# Fitting a minibinder to a TlpA family disulfide reductase

The surface covered by the binder consisted mostly of loops, bordered by a short stretch of helix and a little strand. It belonged to a TlpA family protein disulfide reductase from Photobacterium, and the binder was a helical minibinder of 82 residues.

Target sequence: MIKKMTLLTLLLGGLLNTPFSYAFEDAYGKALSWQGQWKVVNYWAEWCGPCRREIPAFNQLSAELDGQVMMVGVNFDSLTGQALIETMERLNIRFPVLDEPSKIKANLPQPVVLPTTYIVNPQGEPVKMLVGEQSRQDIQKALAAAQSAT

Starting binder sequence: DIVEEFRSLQRRLIRAVQNAGEDNPEELAEILAEMKELAEKIKERLRRAAEAGDDDDDDRELRDMYKYVQHLINTAEKLLSQ

Predicted complex (target, then binder):
């Protein structure tokens, strides 16, 4: 009795175990789900010239990939709230950027050098790290390769 | 050229950091010393630009590079102290 009922309950509990979903917020307070989508996560800072040069391409990718892949920014200086928003506006960043508490919860390795871009799978795991300035094509190639390896 | 020196030092630091678990304090110390020299070159170039009354996009790039180099110096110093 117990073993079979317990085993079935465990299997149903395992099957109904929602993916570990992190309730993350962007700079504007919008909730973001860390799991369930492929993500391109870009670490940046306002003082980082190569980071600033990437922004137009990342804005374009974010618009093109909407609903399929999430482009997500992370501020290296740990800016939050209004200071983060003002900086994003100065730089014309149009893709979502994690608020500082959400950055900590993302649990990605903090890069030493900027820019650094992670490809993150739907399970929330970083599967590729791209160090340095990346073109739109560089990101598309890395994303396609990571998706094919799944 | 200051830009090429910066890129070269950045690549060396990246490689040194990516060899985590294999400390190379001598290489990190060399990188740190060269970054400090580069920071002084940038600072001097910015001083001369200020004297000429020149404040354009190239000067902004140098100021941002100076901040970035100072960040990398601080990072290297922390790694060496561990």
């Amino acid at each position: 009795m117990i073993k079979k009922m317990t085993l079935l309950t465990l299997l149903l509990g395992g099957l109904l175990n929602t993916p570990f979903s992190y309730a993350f917020e962007d700079a504007y307070g919008k909730a973001l789900s860390w799991q369930g989508q492929w993500k391109v996560v870009n670490y940046w800072a306002e003082w980082c010239g190569p980071c600033r040069r990437e922004i137009p391409a990342f804005n374009q990718l974010s618009a093109e990939l909407d609903g399929q892949v999430m482009m997500v920014g992370v501020n290296f200086d740990s800016l939050t709230g209004q200071a983060l928003i003002e900086t994003m506006e100065r730089l014309n960043i149009r893709f979502p950027v994690l608020d500082e508490p959400s950055k900590i919860k993302a649990n990605l390795p903090q890069p030493v050098v900027l820019p650094t871009t992670y490809i993150v799978n739907p399970q929330g795991e970083p599967v590729k790290m791209l160090v340095g300035e990346q073109s739109r094509q560089d990101i598309q190639k890395a994303l396609a390769a990571a998706q094919s390896a799944t | 050229d200051i830009v090429e020196e910066f890129r070269s030092l950045q690549r060396r630091l990246i490689r040194a950091v990516q060899n985590a678990g294999e400390d190379n304090p001598e290489e990190l110390a060399e990188i740190l010393a060269e970054m400090k020299e580069l920071a002084e070159k940038i600072k001097e170039r910015l001083r001369r630009a200020a004297e000429a009354g020149d404040d354009d996009d190239d000067d902004r790039e140098l100021r941002d590079m100076y901040k970035y180099v100072q960040h990398l110096i601080n990072t290297a110093e922390k790694l060496l102290s561990q």

One part of the target's surface comprised E46, W47, C48, G49, P50 and R52. The rest came from F76, the hydrophobic loop running from V112 to P115, and V131 with its neighbour G132.

All structures and outcomes described here were computed, and none was measured. Each variant was made from, and compared with, the best design up to that point, called the working design.

## 1. T to S at position 75

T75 sat in the binder's third helix, with no reliable contacts because the starting design could not be placed on the target with confidence. The change was predicted to make a better binder. S75 only grazed target V112. Losing threonine's methyl group may have let the helix settle against the loop, although there was no dependable earlier structure for comparison. S75 was carried forward.

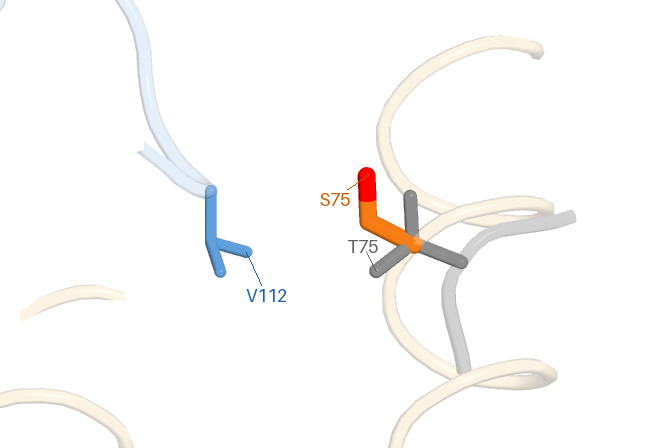
T to S at position 75, with the old side chain in gray, the new one in orange and target V112 in blue. These views use one predicted model apiece and draw its polar contacts as dashes; only those that persist from model to model count as bonds in the text.

## 2. V to M at position 17

V17, in the binder's first helix, rested against target V112. With methionine introduced, predicted binding held about steady. M17 lay against the same valine, so the longer chain apparently found nothing more to grip. The working design kept V17.

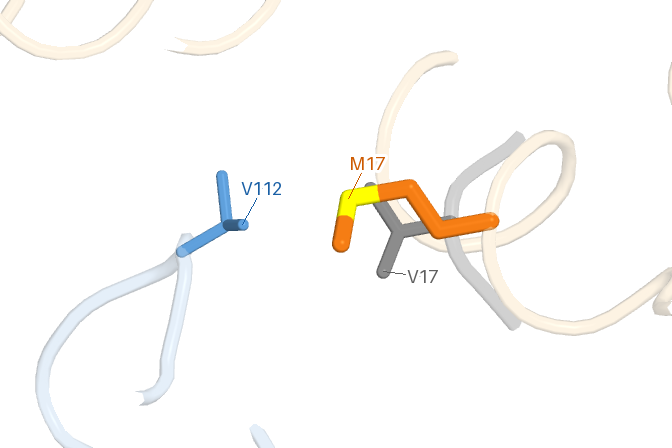
V to M at position 17, beside target V112.

## 3. D to F at position 64

D64, in the third helix, touched target W47 and formed a salt bridge with target R52. Predicted binding by the phenylalanine variant far surpassed that of the working design.

F64 packed against target E46, W47 and R52. Elsewhere, binder I14 gained contact with target G132 and binder V17 with target V113, while binder R7 no longer sat close to the like-charged target R53. An aromatic ring can cover both a tryptophan and the nonpolar stems of charged side chains, which probably outweighed the lost salt bridge. F64 joined the working design.

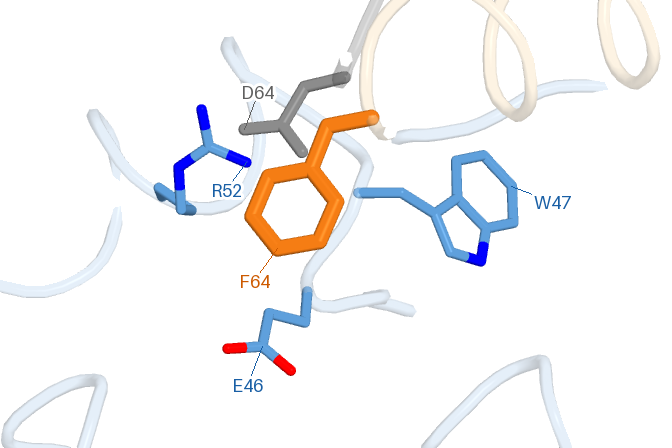
D to F at position 64, with target E46, W47 and R52.

## 4. K to I at position 67

K67, in the third helix, lay along target W47. Isoleucine weakened the predicted affinity. I67 still touched W47, but the binder's first helix lost packing: I14 with target G132, V17 with target V113, and Q18 with target V131. In this sequence context, the branched side chain may have tilted the binder at the expense of distant contacts. K67 stayed.

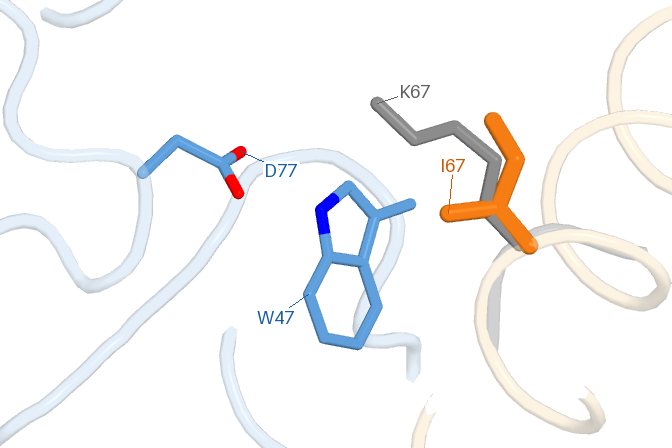
K to I at position 67, with target W47 and D77.

## 5. S to V at position 75

In the working design, S75 now packed against target V112 and hydrogen-bonded to its backbone. With valine there, the modelled complex appeared far less stable.

V75 still touched V112 but had no hydroxyl to offer, and binder H71 bonded to that backbone instead. Binder I14 lost target G132, binder V17 lost target V131, and binder Q18 lost its hydrogen bond to V131. Binder R7 also returned to the vicinity of target R53. A small polar side chain seemed to suit this close approach to the loop, and S75 was retained.

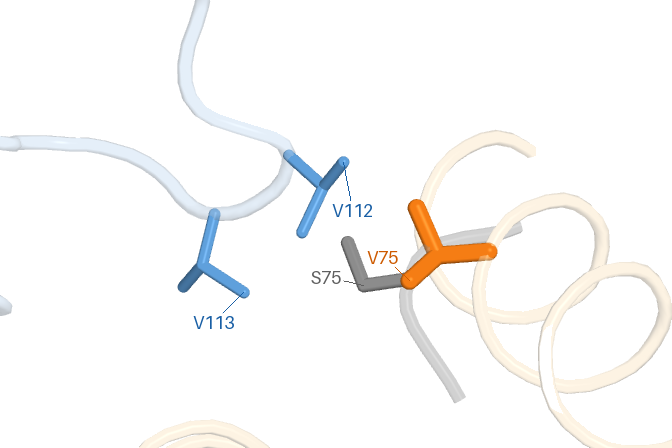
S to V at position 75, with target V112 and V113.

## 6. Y to I at position 68 and H to R at position 71

Both residues projected from the third helix. Y68 contacted target W47, C48 and P50, while H71 contacted target W47, F76, V113 and L114. Each also hydrogen-bonded to the backbone of L114.

This variant was predicted to be a far worse binder than the working design. It had no reliable placement on the target. Removing rings that combined packing with backbone hydrogen bonds probably dismantled the centre of the interface, though the pair did not reveal either change's share. Both were discarded.

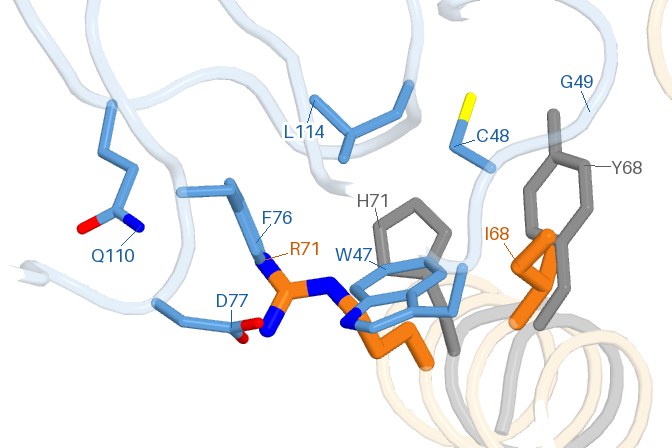
Y to I at position 68 and H to R at position 71, overlaid on the earlier design's pose, with target W47, C48, G49, F76, D77, Q110 and L114.

## 7. V to L at position 17 and Q to F at position 18

In the first helix, V17 touched target V113 and V131, and Q18 both touched V131 and hydrogen-bonded to its backbone. Together, the changes were predicted to leave a far poorer binder.

L17 only brushed target V112 and V113, while F18 lay against target M129 and V131 without the hydrogen bond. Binder I14 lost target G132, and binder R7 approached target R53. Binder H71 lost target V113 and moved its backbone bond from target L114 to V112. The added bulk may have pushed the binder out of register, but neither change could be blamed alone. Neither was kept.

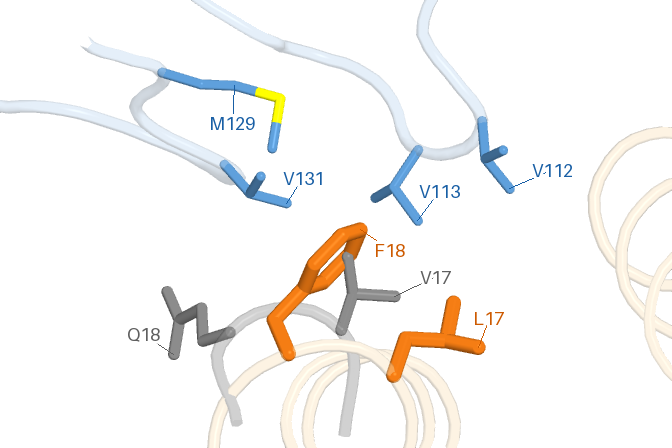
V to L at position 17 and Q to F at position 18, with target V112, V113, M129 and V131.

## 8. Q to K at position 18

Here Q18, with its packing and backbone hydrogen bond at target V131, was changed alone. With lysine in place, predicted binding stayed about level. K18 kept the packing but lost the bond, and binder R7 sat near target R53. That bond therefore seemed dispensable, at least when a flexible side chain still covered V131. Q18 remained.

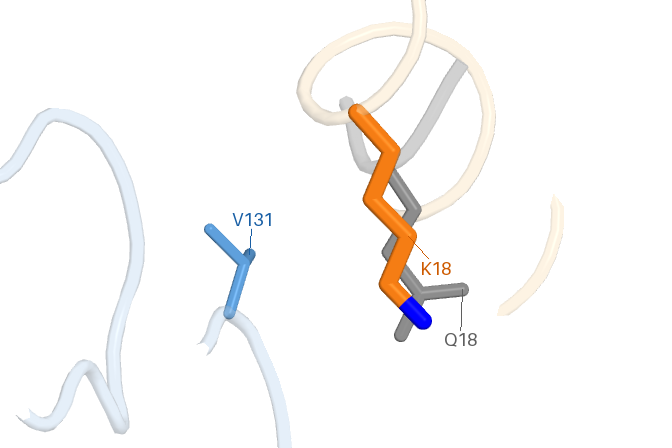
Q to K at position 18, beside target V131.

## 9. L to M at position 79

L79, near the end of the third helix, leaned on target V112. Predicted binding by the methionine variant trailed that of the working design. M79 still reached V112, but target V113 now met binder L13 and lost binder I14 and V17. Leucine's branched shape may have held the helices in a better arrangement around the loop. L79 was kept.

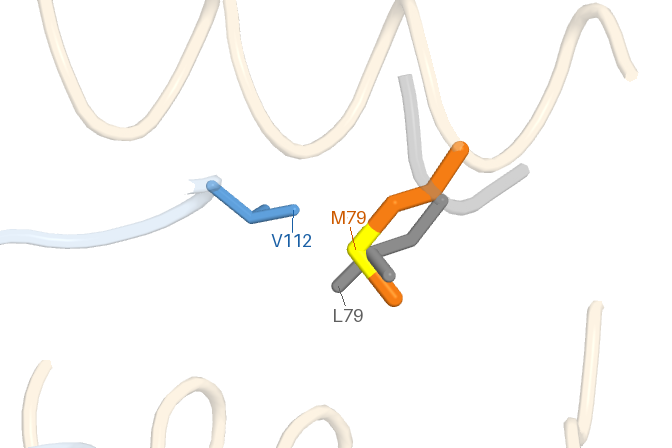
L to M at position 79, beside target V112.

## 10. L to Y at position 72

L72, in the third helix, made only glancing contact with target V113. Tyrosine lowered the predicted affinity.

Both Y72 and binder L13 packed against V113. Binder H71, however, lost its own contact with V113 and traded its backbone bond at target L114 for one at V112. The larger side chain probably displaced the loop from a better fit, so new packing came at a cost. L72 stayed.

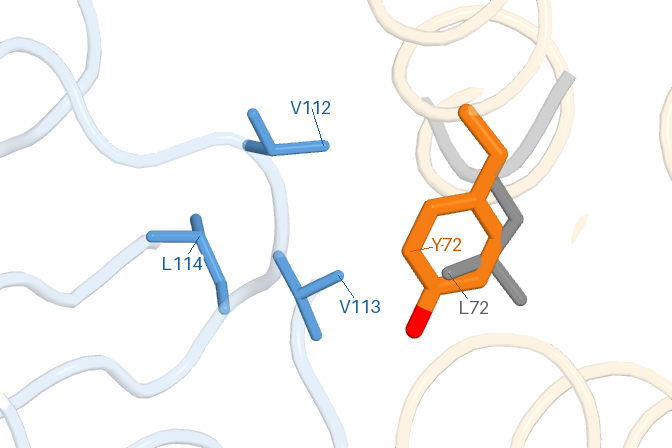
L to Y at position 72, with target V112, V113 and L114.

## 11. Q to S at position 18 and S to W at position 75

Binder Q18 and S75 each combined packing with a backbone hydrogen bond, at target V131 and V112 respectively. Carrying both changes, the modelled complex appeared far less stable. No trustworthy bound arrangement emerged. Tryptophan was plausibly too large for a position where serine had outperformed threonine and valine, although shortening residue 18 may also have contributed. The working design was unchanged.

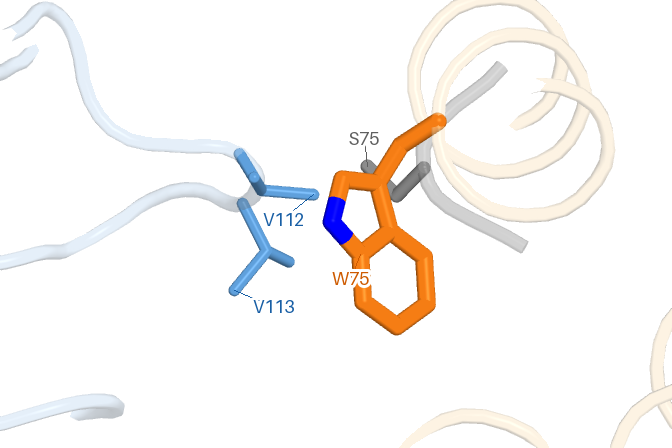
S to W at position 75, overlaid on the earlier design's pose, with target V112 and V113.

## 12. I to L at position 14 and E to I at position 61

I14, in the first helix, nestled against target V113, V131 and G132. E61, in the third, formed a salt bridge with target R52. The variant was predicted to bind far worse than the working design.

Its position on the target was too uncertain for contacts to be assigned. Different branching at position 14, loss of the charge pair at position 61, or both could have been responsible. Neither change was adopted.

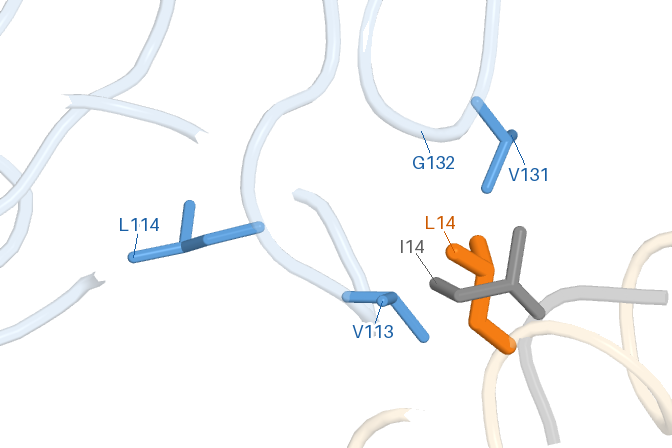
I to L at position 14, with target V113, L114, V131 and G132.

## 13. A to K at position 39 and K to I at position 78

Neither A39, in the second helix, nor K78, in the third, had a consistent contact with the target. The pair of changes was predicted to yield a better binder.

K39 remained without a regular partner on the target, whereas I78 packed against target V112. Extra hydrophobic cover for that valine was a plausible explanation, but the changes were never tested separately, so the gain belonged to the pair. Both entered the working design.

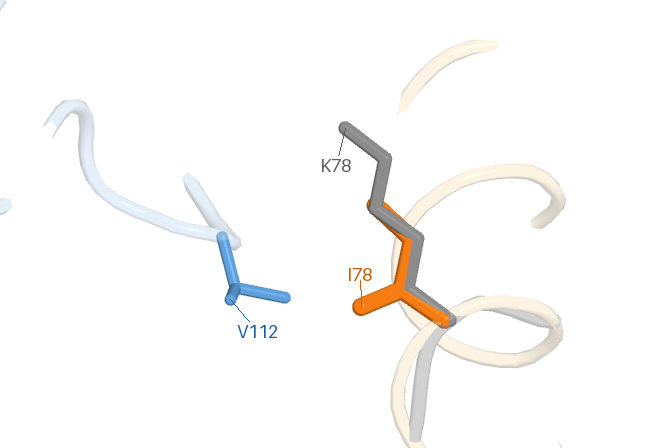
K to I at position 78, beside target V112.

## 14. I to V at position 14 and N to R at position 74

Binder I14 touched target V113, V131 and G132, while N74, in the third helix, made no lasting target contact. With both changes introduced, predicted binding was about the same. V14 kept V131 and G132 but lost V113, and R74 found no stable partner. Either both changes mattered little or their effects cancelled. Neither was carried forward.

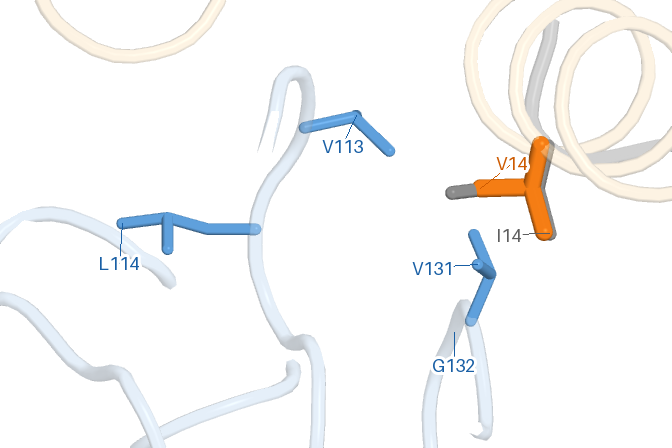
I to V at position 14, with target V113, L114, V131 and G132.

## 15. I to V at position 14

This variant shortened only I14, the binder residue lying against target V113, V131 and G132. Its predicted binding resembled that of the working design. V14 again gave up just V113, and binder R7 came near target R53. Valine branches close to the backbone as isoleucine does, which may have preserved the packing that mattered. I14 stayed.

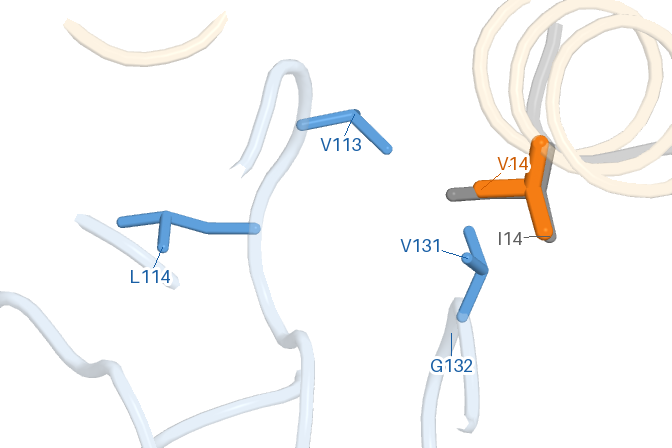
I to V at position 14, shown among target V113, L114, V131 and G132.

## 16. I to V at position 14 and K to I at position 67

The same shortening beside target V113, V131 and G132 was combined with replacement of binder K67, which rested on target W47. The pair left predicted affinity about as it was.

V14 touched V131 and G132, I67 touched W47, and binder R7 lay near target R53. I67 had been unfavorable in variant 4, so its effect seemed to depend on context. V14, or the K39 and I78 acquired since, may have accommodated it, but the contacts did not show how. Neither change was kept.

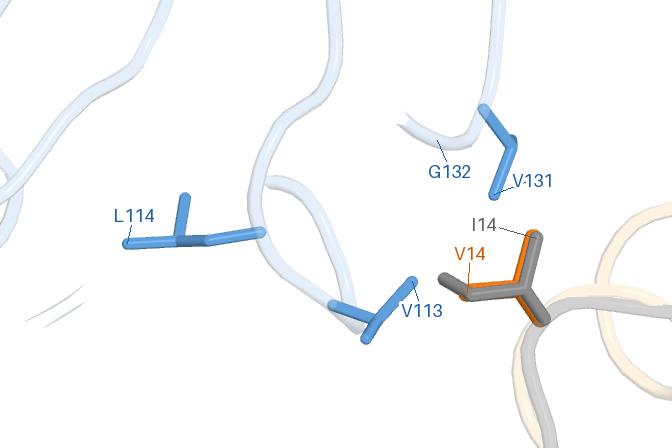
I to V at position 14, alongside target V113, L114, V131 and G132.

## 17. Y to V at position 68

Binder Y68 lay against target W47, C48 and P50 and hydrogen-bonded to the backbone of target L114. With valine, the modelled complex appeared far less stable. The binder could no longer be positioned reliably.

Valine has neither tyrosine's reach nor its hydroxyl, so it probably could not bridge these segments of the target. This agreed with variant 6 and showed that replacing Y68 alone could cause a large predicted loss. Y68 was retained.

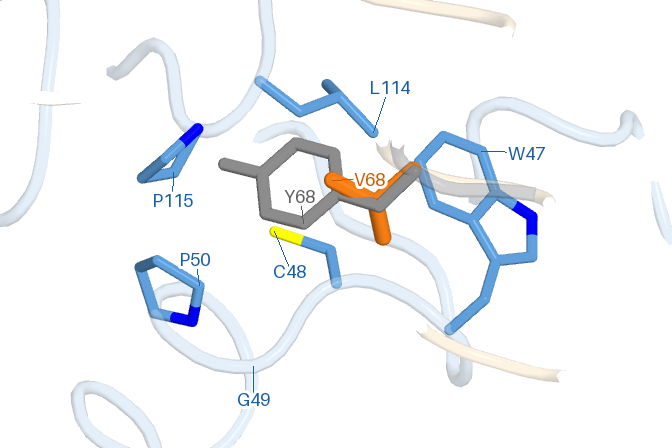
Y to V at position 68, overlaid on the earlier design's pose, with target W47, C48, G49, P50, L114 and P115.

## 18. L to F at position 72

Binder L72 only skimmed target V113. The phenylalanine variant was predicted to be a worse binder than the working design.

F72 had no persistent target contact. Binder Q10 and L13 gained contacts with target P50 and V113 respectively, but binder I14, H71 and I78 lost their respective packing against target V113, L114 and V112. As with tyrosine, an aromatic ring here seemed to disturb the fit of other residues. L72 remained.

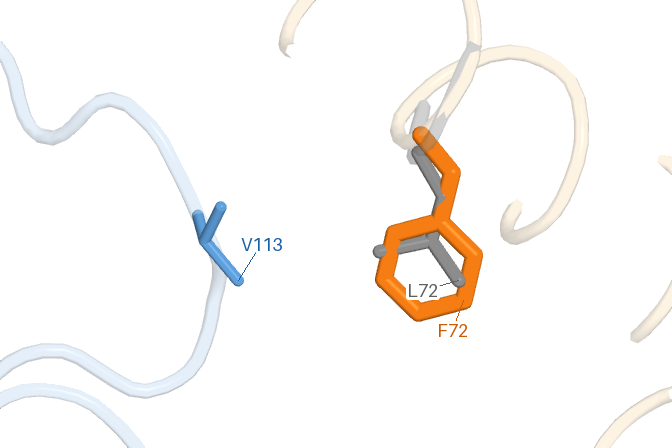
L to F at position 72, beside target V113.

## 19. N to R at position 74

Binder N74, which had no regular partner on the target, was changed alone. Arginine was predicted to leave binding essentially unchanged. R74 also made no sustained target contact, as in variant 14, suggesting that this position contributed little to the interface. N74 was kept.

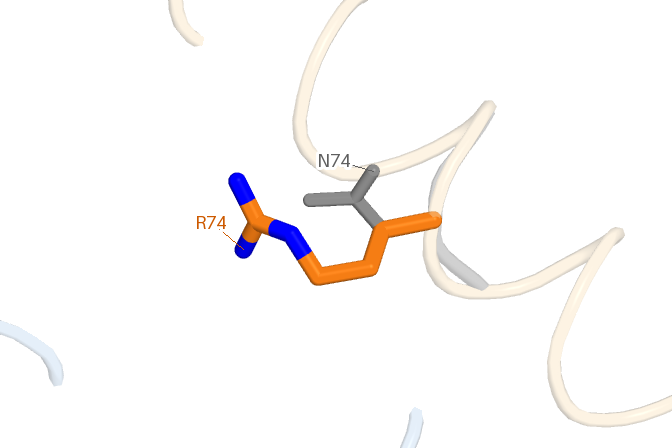
N to R at position 74, with no target residue near enough to be drawn.

## The resulting design

The best design overall was variant 13. It carried A to K at position 39, D to F at position 64, T to S at position 75 and K to I at position 78. It was predicted to bind far better than the starting design, and its interface was modelled with confidence.

Final binder sequence: DIVEEFRSLQRRLIRAVQNAGEDNPEELAEILAEMKELKEKIKERLRRAAEAGDDDDDDRELRFMYKYVQHLINSAEILLSQ

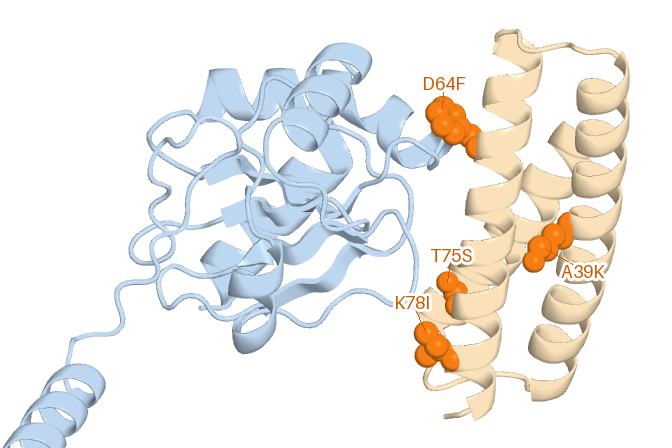
The whole final complex, with the target in pale blue, the binder in pale orange and the side chains that differ from the start as orange spheres.

## What this target wanted from a binder

The predictions favored a row of rings along the binder's third helix, gathered around target W47. Phenylalanine at position 64 gave a large gain over aspartate. Tyrosine at 68 and histidine at 71 combined packing with hydrogen bonds to the backbone of target L114, although only the tyrosine was tested alone. Beside them, binder E61 paired with target R52, and lysine was the safer choice at position 67.

Around target V112, the predictions favored a small hydrogen-bonding serine at binder position 75, followed by branched hydrophobic residues: isoleucine at 78, which arrived together with K39, and leucine at 79. On the first helix, isoleucine or valine at 14 and valine at 17 covered the region around target V131, with methionine tolerated at 17 in an early design. Either glutamine or lysine served at 18.

The predictions argued against branched or bulky residues at binder position 75, aromatic rings at 72, methionine at 79 and short aliphatic replacements for Y68. They also disfavored enlarging positions 17 and 18 together, and pairing leucine at 14 with isoleucine at 61. Added hydrophobic surface was favored only where both contacting helices kept their hold on the target.